User: The target is a group 1 glycosyl transferase from Paramaledivibacter caminithermalis, possibly a single domain: MKPIYARSKVLLVPSICHEGFGRIIIEANINQVPVIASNVGGIKEAMGDGQVIIDDYLNINCFIDELNYLLNNYDWYKQLKKEALKNSIRFQETNLIQILNQFKV

The starting design is a minibinder: QSDDFAVRLARAFLEKRGYNVDDFREVREPLPEANIVYISFRPKDPEESDSIRVYVDPKNRRIVILFPDGLLPER

Predicted complex (target, then binder):
């Protein structure tokens, strides 16, 4: 799983179904791979507040335009990497609390 | 259908960045899980090692695309 991200610059989640994407988004974010994703409920929840959400997610040009902008704007890419790390920390803290509550510790 | 969207997106991206899609080998293979299709766009140039990697679950309409560092145009 980590070797997948070693040579990855961006993860794209251009899906219309939100089931099962939280883990892949968080794994990308742990590796400082920013995510561009469809504005679909469960996907949006996994993305947090600072990553790129595409409202018109049936239009491939919306994804391509954002990818192209990111590749031409290093400061934006750096900002998205920071937001990815921030999102990964948020989920790690939440998961620990959930695990502790599950075991009544 | 979902794999068609993902393939069109990957091809359109390559064209937007000035690549010729014919310089890439499009390799498709099923994964052990049912209804999951792996698609890679691998450069034909042996000096290039970076691929666009696509994972499609068409039953659940899930698409994941990983874009590599090596497909950035140089200035």

How does it sit?

Advisor: The binder's fourth strand pairs with the target's strand through backbone hydrogen bonds, Ile65 to target Leu12 and Phe67 to target Lys9 and Val10. Its first helix lays Phe5, Leu9 and Phe13 on a hydrophobic surface that includes target Pro14, Ile60, Phe63, Leu67 and Leu71. All structures and binding effects here are model predictions, not experimental findings.

User: Do R8Y, L9N and R61M together do anything to binding?

Advisor: Yes, they are predicted to weaken it greatly, leaving no reliable pose. Binder Leu9 ordinarily nestles among target Leu12, Pro14, Ile60 and Phe63, where polar asparagine plausibly fits poorly. But the arginines touching target Ile60 and Ile16 change too, so the cause isn't isolated.

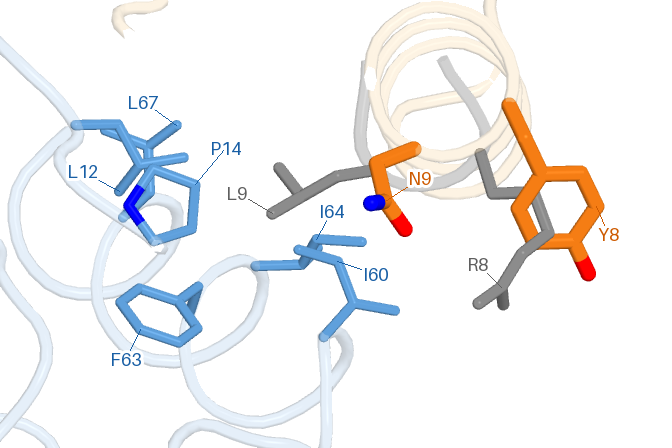
L9N and R8Y near target Leu12, Pro14, Ile60 and Phe63, with old side chains gray, new ones orange and target residues blue. In every panel, a dashed line is a polar contact in that particular model; a bond that most other predictions lack is treated as absent in the text.

User: What's the binding verdict on L72F?

Advisor: Favorable: stronger predicted binding, so this candidate becomes the working design. The loop residue still touches target Lys9 and Leu71, while binder Phe13 gains contact with target Ile64 and Asn68. The larger ring may fill this edge better and help seat the helix.

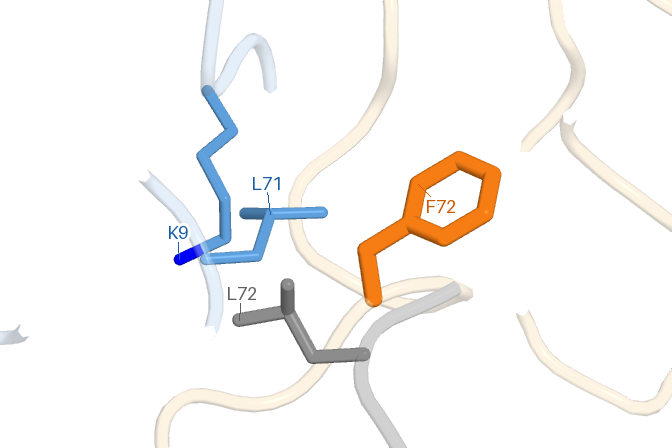
L72F beside target Lys9 and Leu71.

User: Is it correct that the candidate with F5W, F13L and P73K outperforms the working design?

Advisor: No, it is predicted to underperform badly. Binder Trp5 keeps target Ile60 but loses Pro14 and Leu58. Binder Leu13 retains only target Leu67 from the broad patch phenylalanine covers. Position 73 has no steady contact either way. Thinner helix packing is a likely cause, though the mutations' shares are unclear.

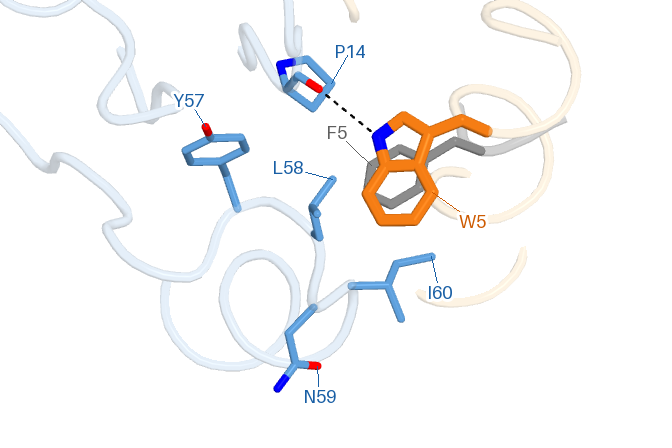
F5W near target Pro14, Leu58 and Ile60.

User: Does V64P affect binding at all?

Advisor: Yes, predicted binding falls sharply. This strand position keeps target Phe21 and Ile24 but loses Leu11. Proline lacks a backbone NH and restricts the chain's shape, so it probably distorts the pairing strand.

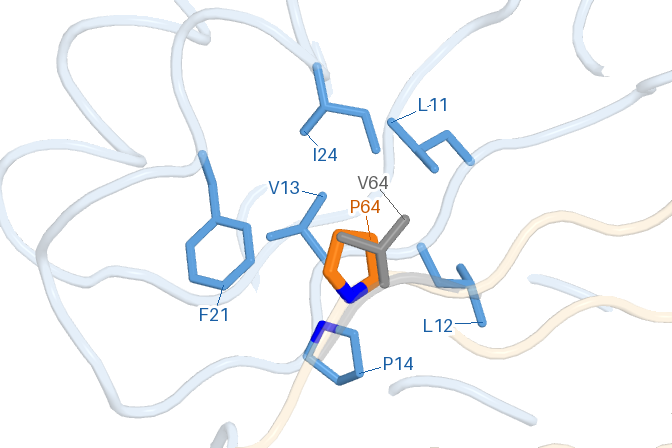
V64P near target Leu11, Phe21 and Ile24.

User: What's the verdict on R17Q, I65V and F67L?

Advisor: Unfavorable: much weaker predicted binding. Binder Gln17 loses arginine's hydrogen bonds to target Asn68 and Asn72. The two smaller strand residues keep their backbone bonds and packing partners, but may fill the space less well. No single mutation can be blamed.

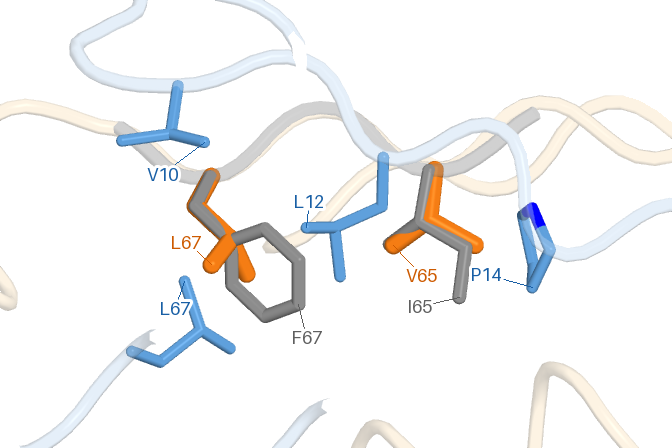
F67L and I65V near target Val10, Leu12 and Leu67.

User: Does I65V alone outperform the working design?

Advisor: No, it is predicted to do far worse. Valine keeps the backbone bond to target Leu12, but here stops packing against it, and binder Phe13 and Arg17 lose contacts too. With the strands aligned this way, isoleucine's extra carbon seems to matter.

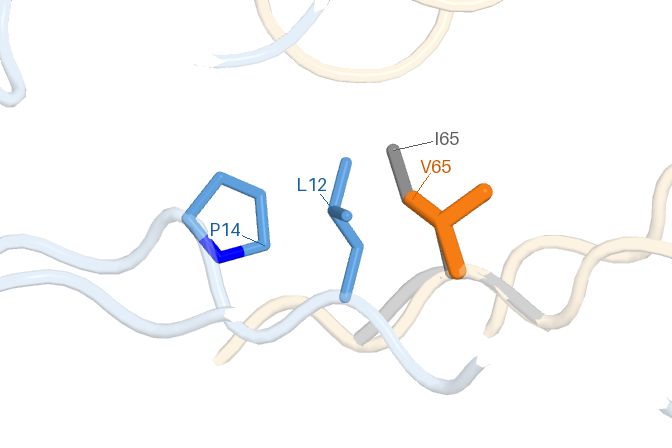
I65V beside target Leu12 and Pro14.

User: Does R62K do anything to binding?

Advisor: Not really, it's predicted to be neutral, and the working design stays. Lysine still rests on target Phe21 but loses a hydrogen bond to the backbone of target Glu19, suggesting that bond contributes little.

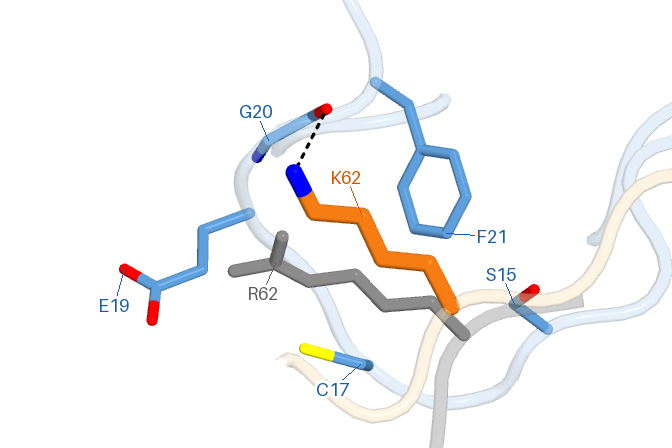
R62K near target Glu19, Gly20 and Phe21.

User: What's the verdict on K59R?

Advisor: Unfavorable: far weaker binding is predicted. Neither side chain in this binder loop touches the target steadily. Elsewhere, binder Asp69 loses packing on target Arg7 and Lys9, but the contacts don't explain so large a drop.

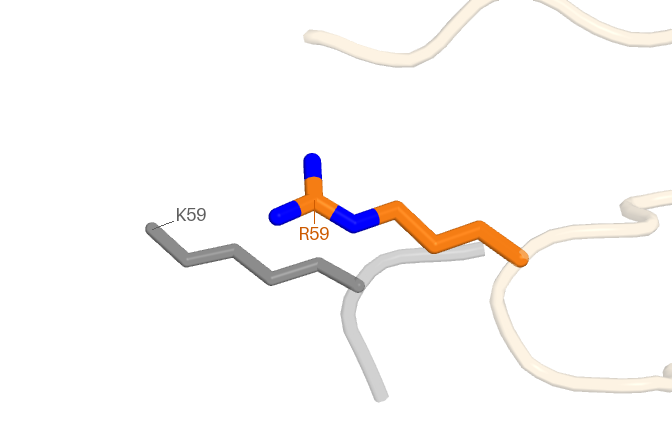
K59R, with the old binder laid onto the new pose and no target residue close enough to draw.

User: Would you say L9I, I63V and E74K together beat the working design?

Advisor: No, predicted performance is on par, so they aren't kept. Binder Ile9 reaches the same hydrophobic pocket as leucine. Binder Val63 keeps target Pro14 but loses a hydrogen bond to Ser15, and binder Lys74 gives up contact with target Tyr74. The pocket seems to accept a similar aliphatic side chain, although opposing effects could cancel.

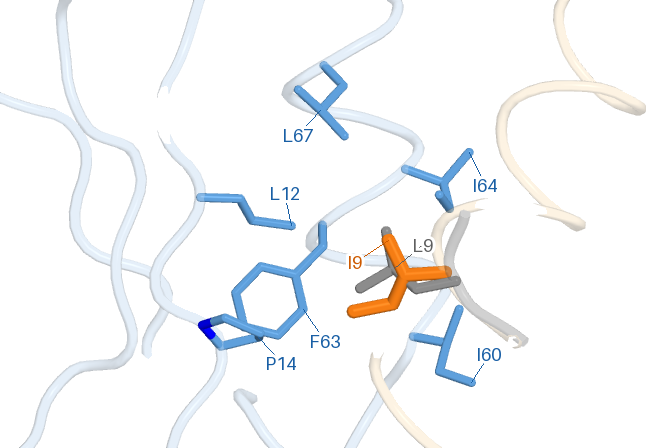
L9I among target Leu12, Pro14, Ile60 and Phe63.

User: Do R17Q, I65V and L66D together change binding?

Advisor: Yes, they are predicted to strengthen it, and all three enter the working design. The pose shifts, sliding the strand pairing by two residues. Binder Ile63 now pairs with target Leu12, while binder Val65 pairs with target Val10 and packs on Leu67. Binder Gln17 hydrogen-bonds to target Asn68, though not Asn72.

At binder position 66, leucine's packing on target Ile4, Tyr5 and Leu11 gives way to aspartate's salt bridge and backbone hydrogen bond with target Arg7. That charge pairing may favor the new alignment, where valine has different surroundings than before. L66D isn't tested alone, so the credit belongs to the combination.

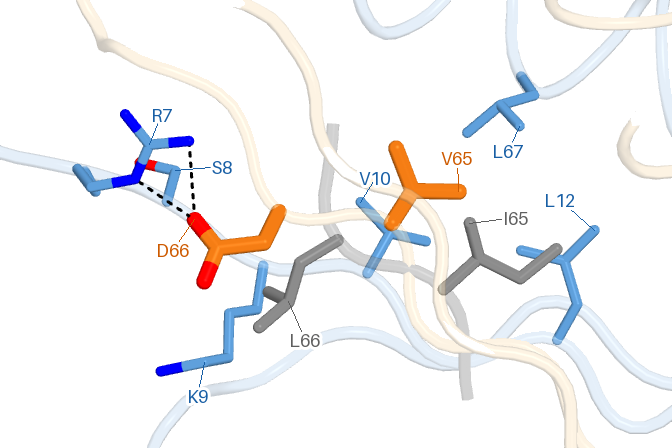
L66D and I65V near target Arg7, Lys9, Val10 and Leu67, with the old binder laid onto the new pose.

User: What's the verdict on F5W by itself?

Advisor: Unfavorable: predicted binding is much weaker, with no dependable pose. Binder Phe5 fits against target Pro14, Leu58 and Ile60, and tryptophan may be too bulky there. That agrees with its reduced packing in the earlier combined candidate.

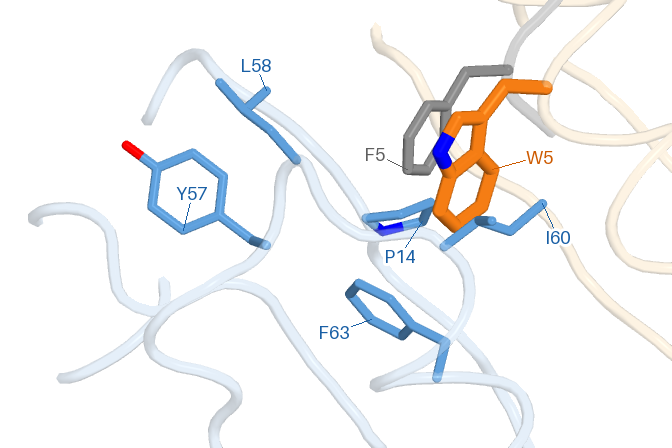
F5W near target Pro14, Leu58, Ile60 and Phe63.

User: Is it correct that R61G outperforms the working design?

Advisor: No, it falls far behind in the predictions. Binder Arg61 hydrogen-bonds to the backbone of target Pro14, which glycine only grazes. The pose moves, and binder Asp66 loses its salt bridge to target Arg7. Arginine may pin this end of the strand, and glycine's flexibility could loosen it further.

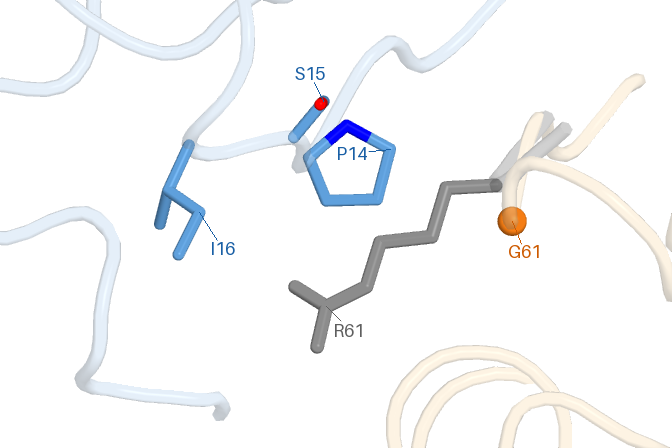
R61G near target Pro14, Ser15 and Ile16.

User: Does P73K alone do anything to binding?

Advisor: Yes, it weakens predicted binding. Lysine keeps proline's contact with target Asn72 and adds a backbone bond to target Leu71, but binder Ser51 and Asp66 lose hydrogen bonds to target Arg7. Proline's rigidity may help hold the loop and neighboring strand in place.

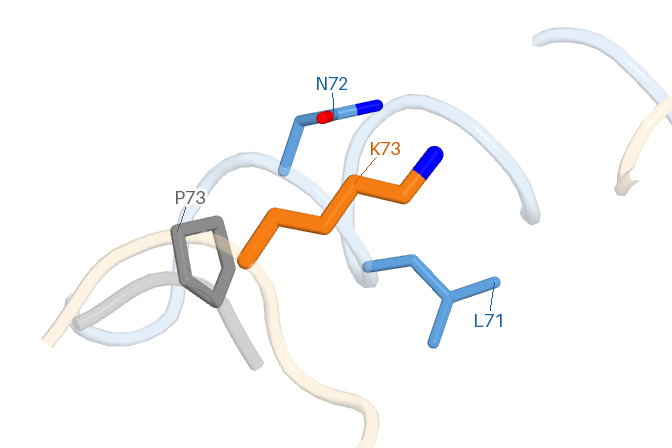
P73K beside target Leu71 and Asn72.

User: What's the verdict on I63V, V65A and P73A?

Advisor: Unfavorable: a large predicted loss. Binder Val63 keeps its contacts with target Leu12. Binder Ala65 keeps its backbone bond but no longer reaches target Leu67, and binder Ala73 loses target Asn72. Strand pairing seems insufficient without side-chain packing, though these effects can't be separated.

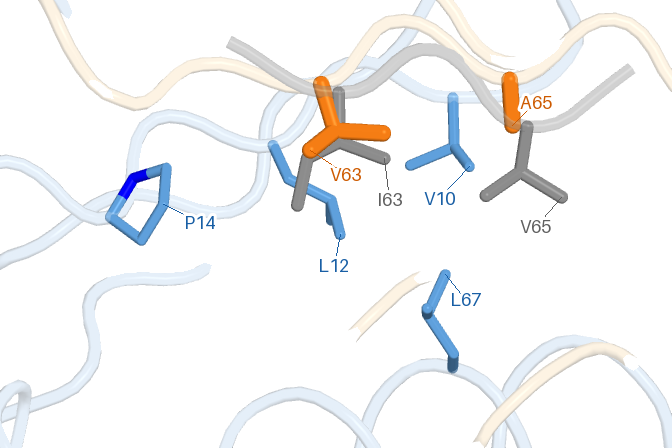
V65A and I63V near target Val10, Leu12 and Leu67.

User: Does the candidate with F13M, V64I and V65E outperform the working design?

Advisor: No, it is predicted to be far poorer, and no trustworthy pose emerges. It removes the binder's ring from target Leu67 and Leu71 and puts a charge where binder Val65 meets target Leu67. Either could be costly. Binder Val64 hardly touches the target in this alignment, but its mutation can't be cleared.

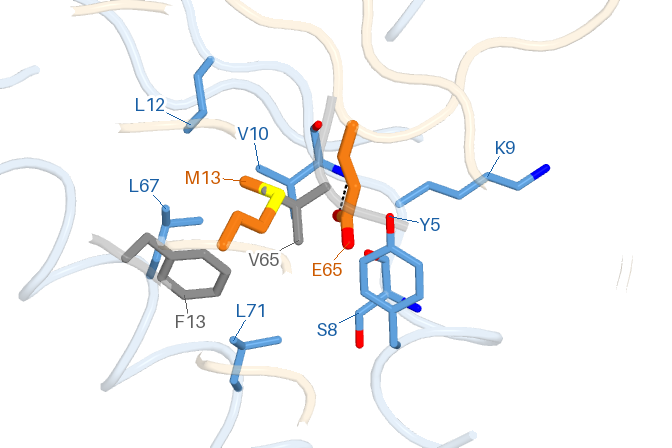
V65E and F13M near target Val10, Leu12, Leu67 and Leu71.

User: Does R53W affect binding?

Advisor: Yes, the prediction is weaker binding. Binder Arg53, on the third strand, packs against target Arg7 despite their like charges. Tryptophan makes no steady contact, and the bonds from binder Ser51 and Asp66 to that arginine disappear. Relieving the repulsion apparently doesn't repay disrupting this network.

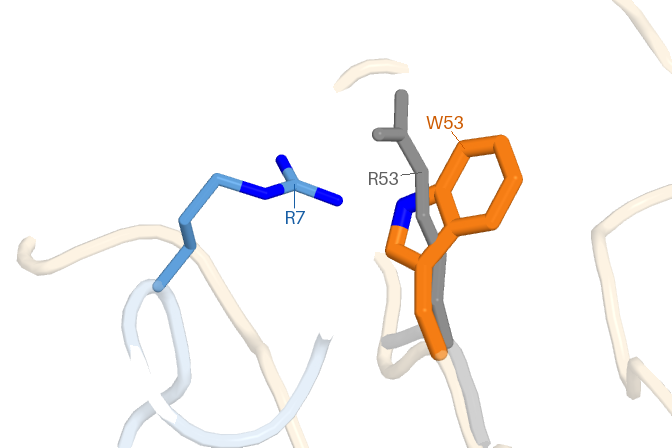
R53W beside target Arg7.

User: What's the verdict on L71T?

Advisor: Indifferent: no real predicted change, so it isn't kept. This binder loop residue only brushes the target's own Leu71, before and after, which probably explains why a smaller, polar side chain is tolerated.

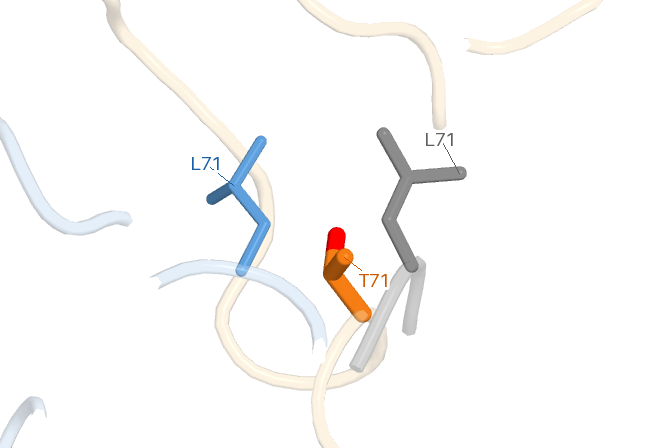
Binder mutation L71T beside target Leu71.

User: Which design comes out best overall?

Advisor: The one carrying R17Q, I65V, L66D and L72F, predicted to bind far better than the start, with a confidently modelled interface: QSDDFAVRLARAFLEKQGYNVDDFREVREPLPEANIVYISFRPKDPEESDSIRVYVDPKNRRIVVDFPDGLFPER

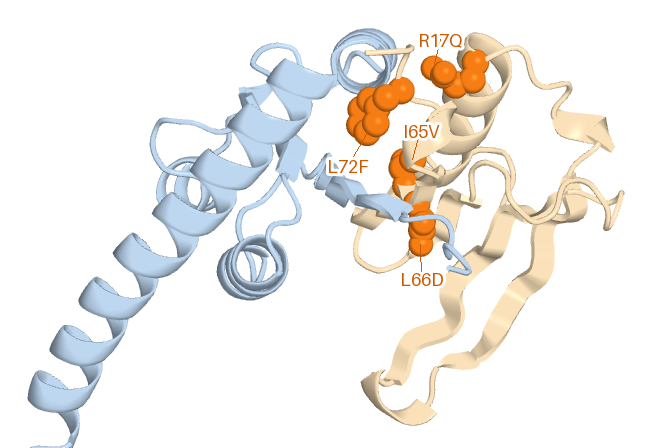
The final complex, with the target pale blue, the binder pale orange and side chains that differ from the start as orange spheres.

User: So what does this target want from a binder?

Advisor: The predictions favor a paired strand beside a hydrophobic helix face. Binder Ile63, Val65 and Phe67 bond to the backbone of target Leu12, Val10 and Ser8 while supplying nonpolar packing. On the helix, they favor phenylalanine at 5, leucine or perhaps isoleucine at 9, and phenylalanine at 13, covering the target from Pro14 and Ile60 across to Leu71. Binder Phe72 extends that cover to target Tyr74 and Tyr77.

Polar contacts frame this core. The favored arrangement has binder Asp66, Ser51 and Arg53 around target Arg7, binder Arg61 at the backbone of target Pro14, and binder Gln17 at target Asn68. Proline is preferred at binder 73, and lysine, for unclear reasons, at 59.

The predictions argue against tryptophan at 5 or 53, glycine at 61 and proline within the pairing strand. Less certainly, since the evidence comes from combined mutations, they disfavor polar residues at 9 or 65 and smaller ones at 13. Side-chain size needs judging in its pose: valine at 65 is costly in the original strand alignment, yet belongs to the best predicted design in the shifted one.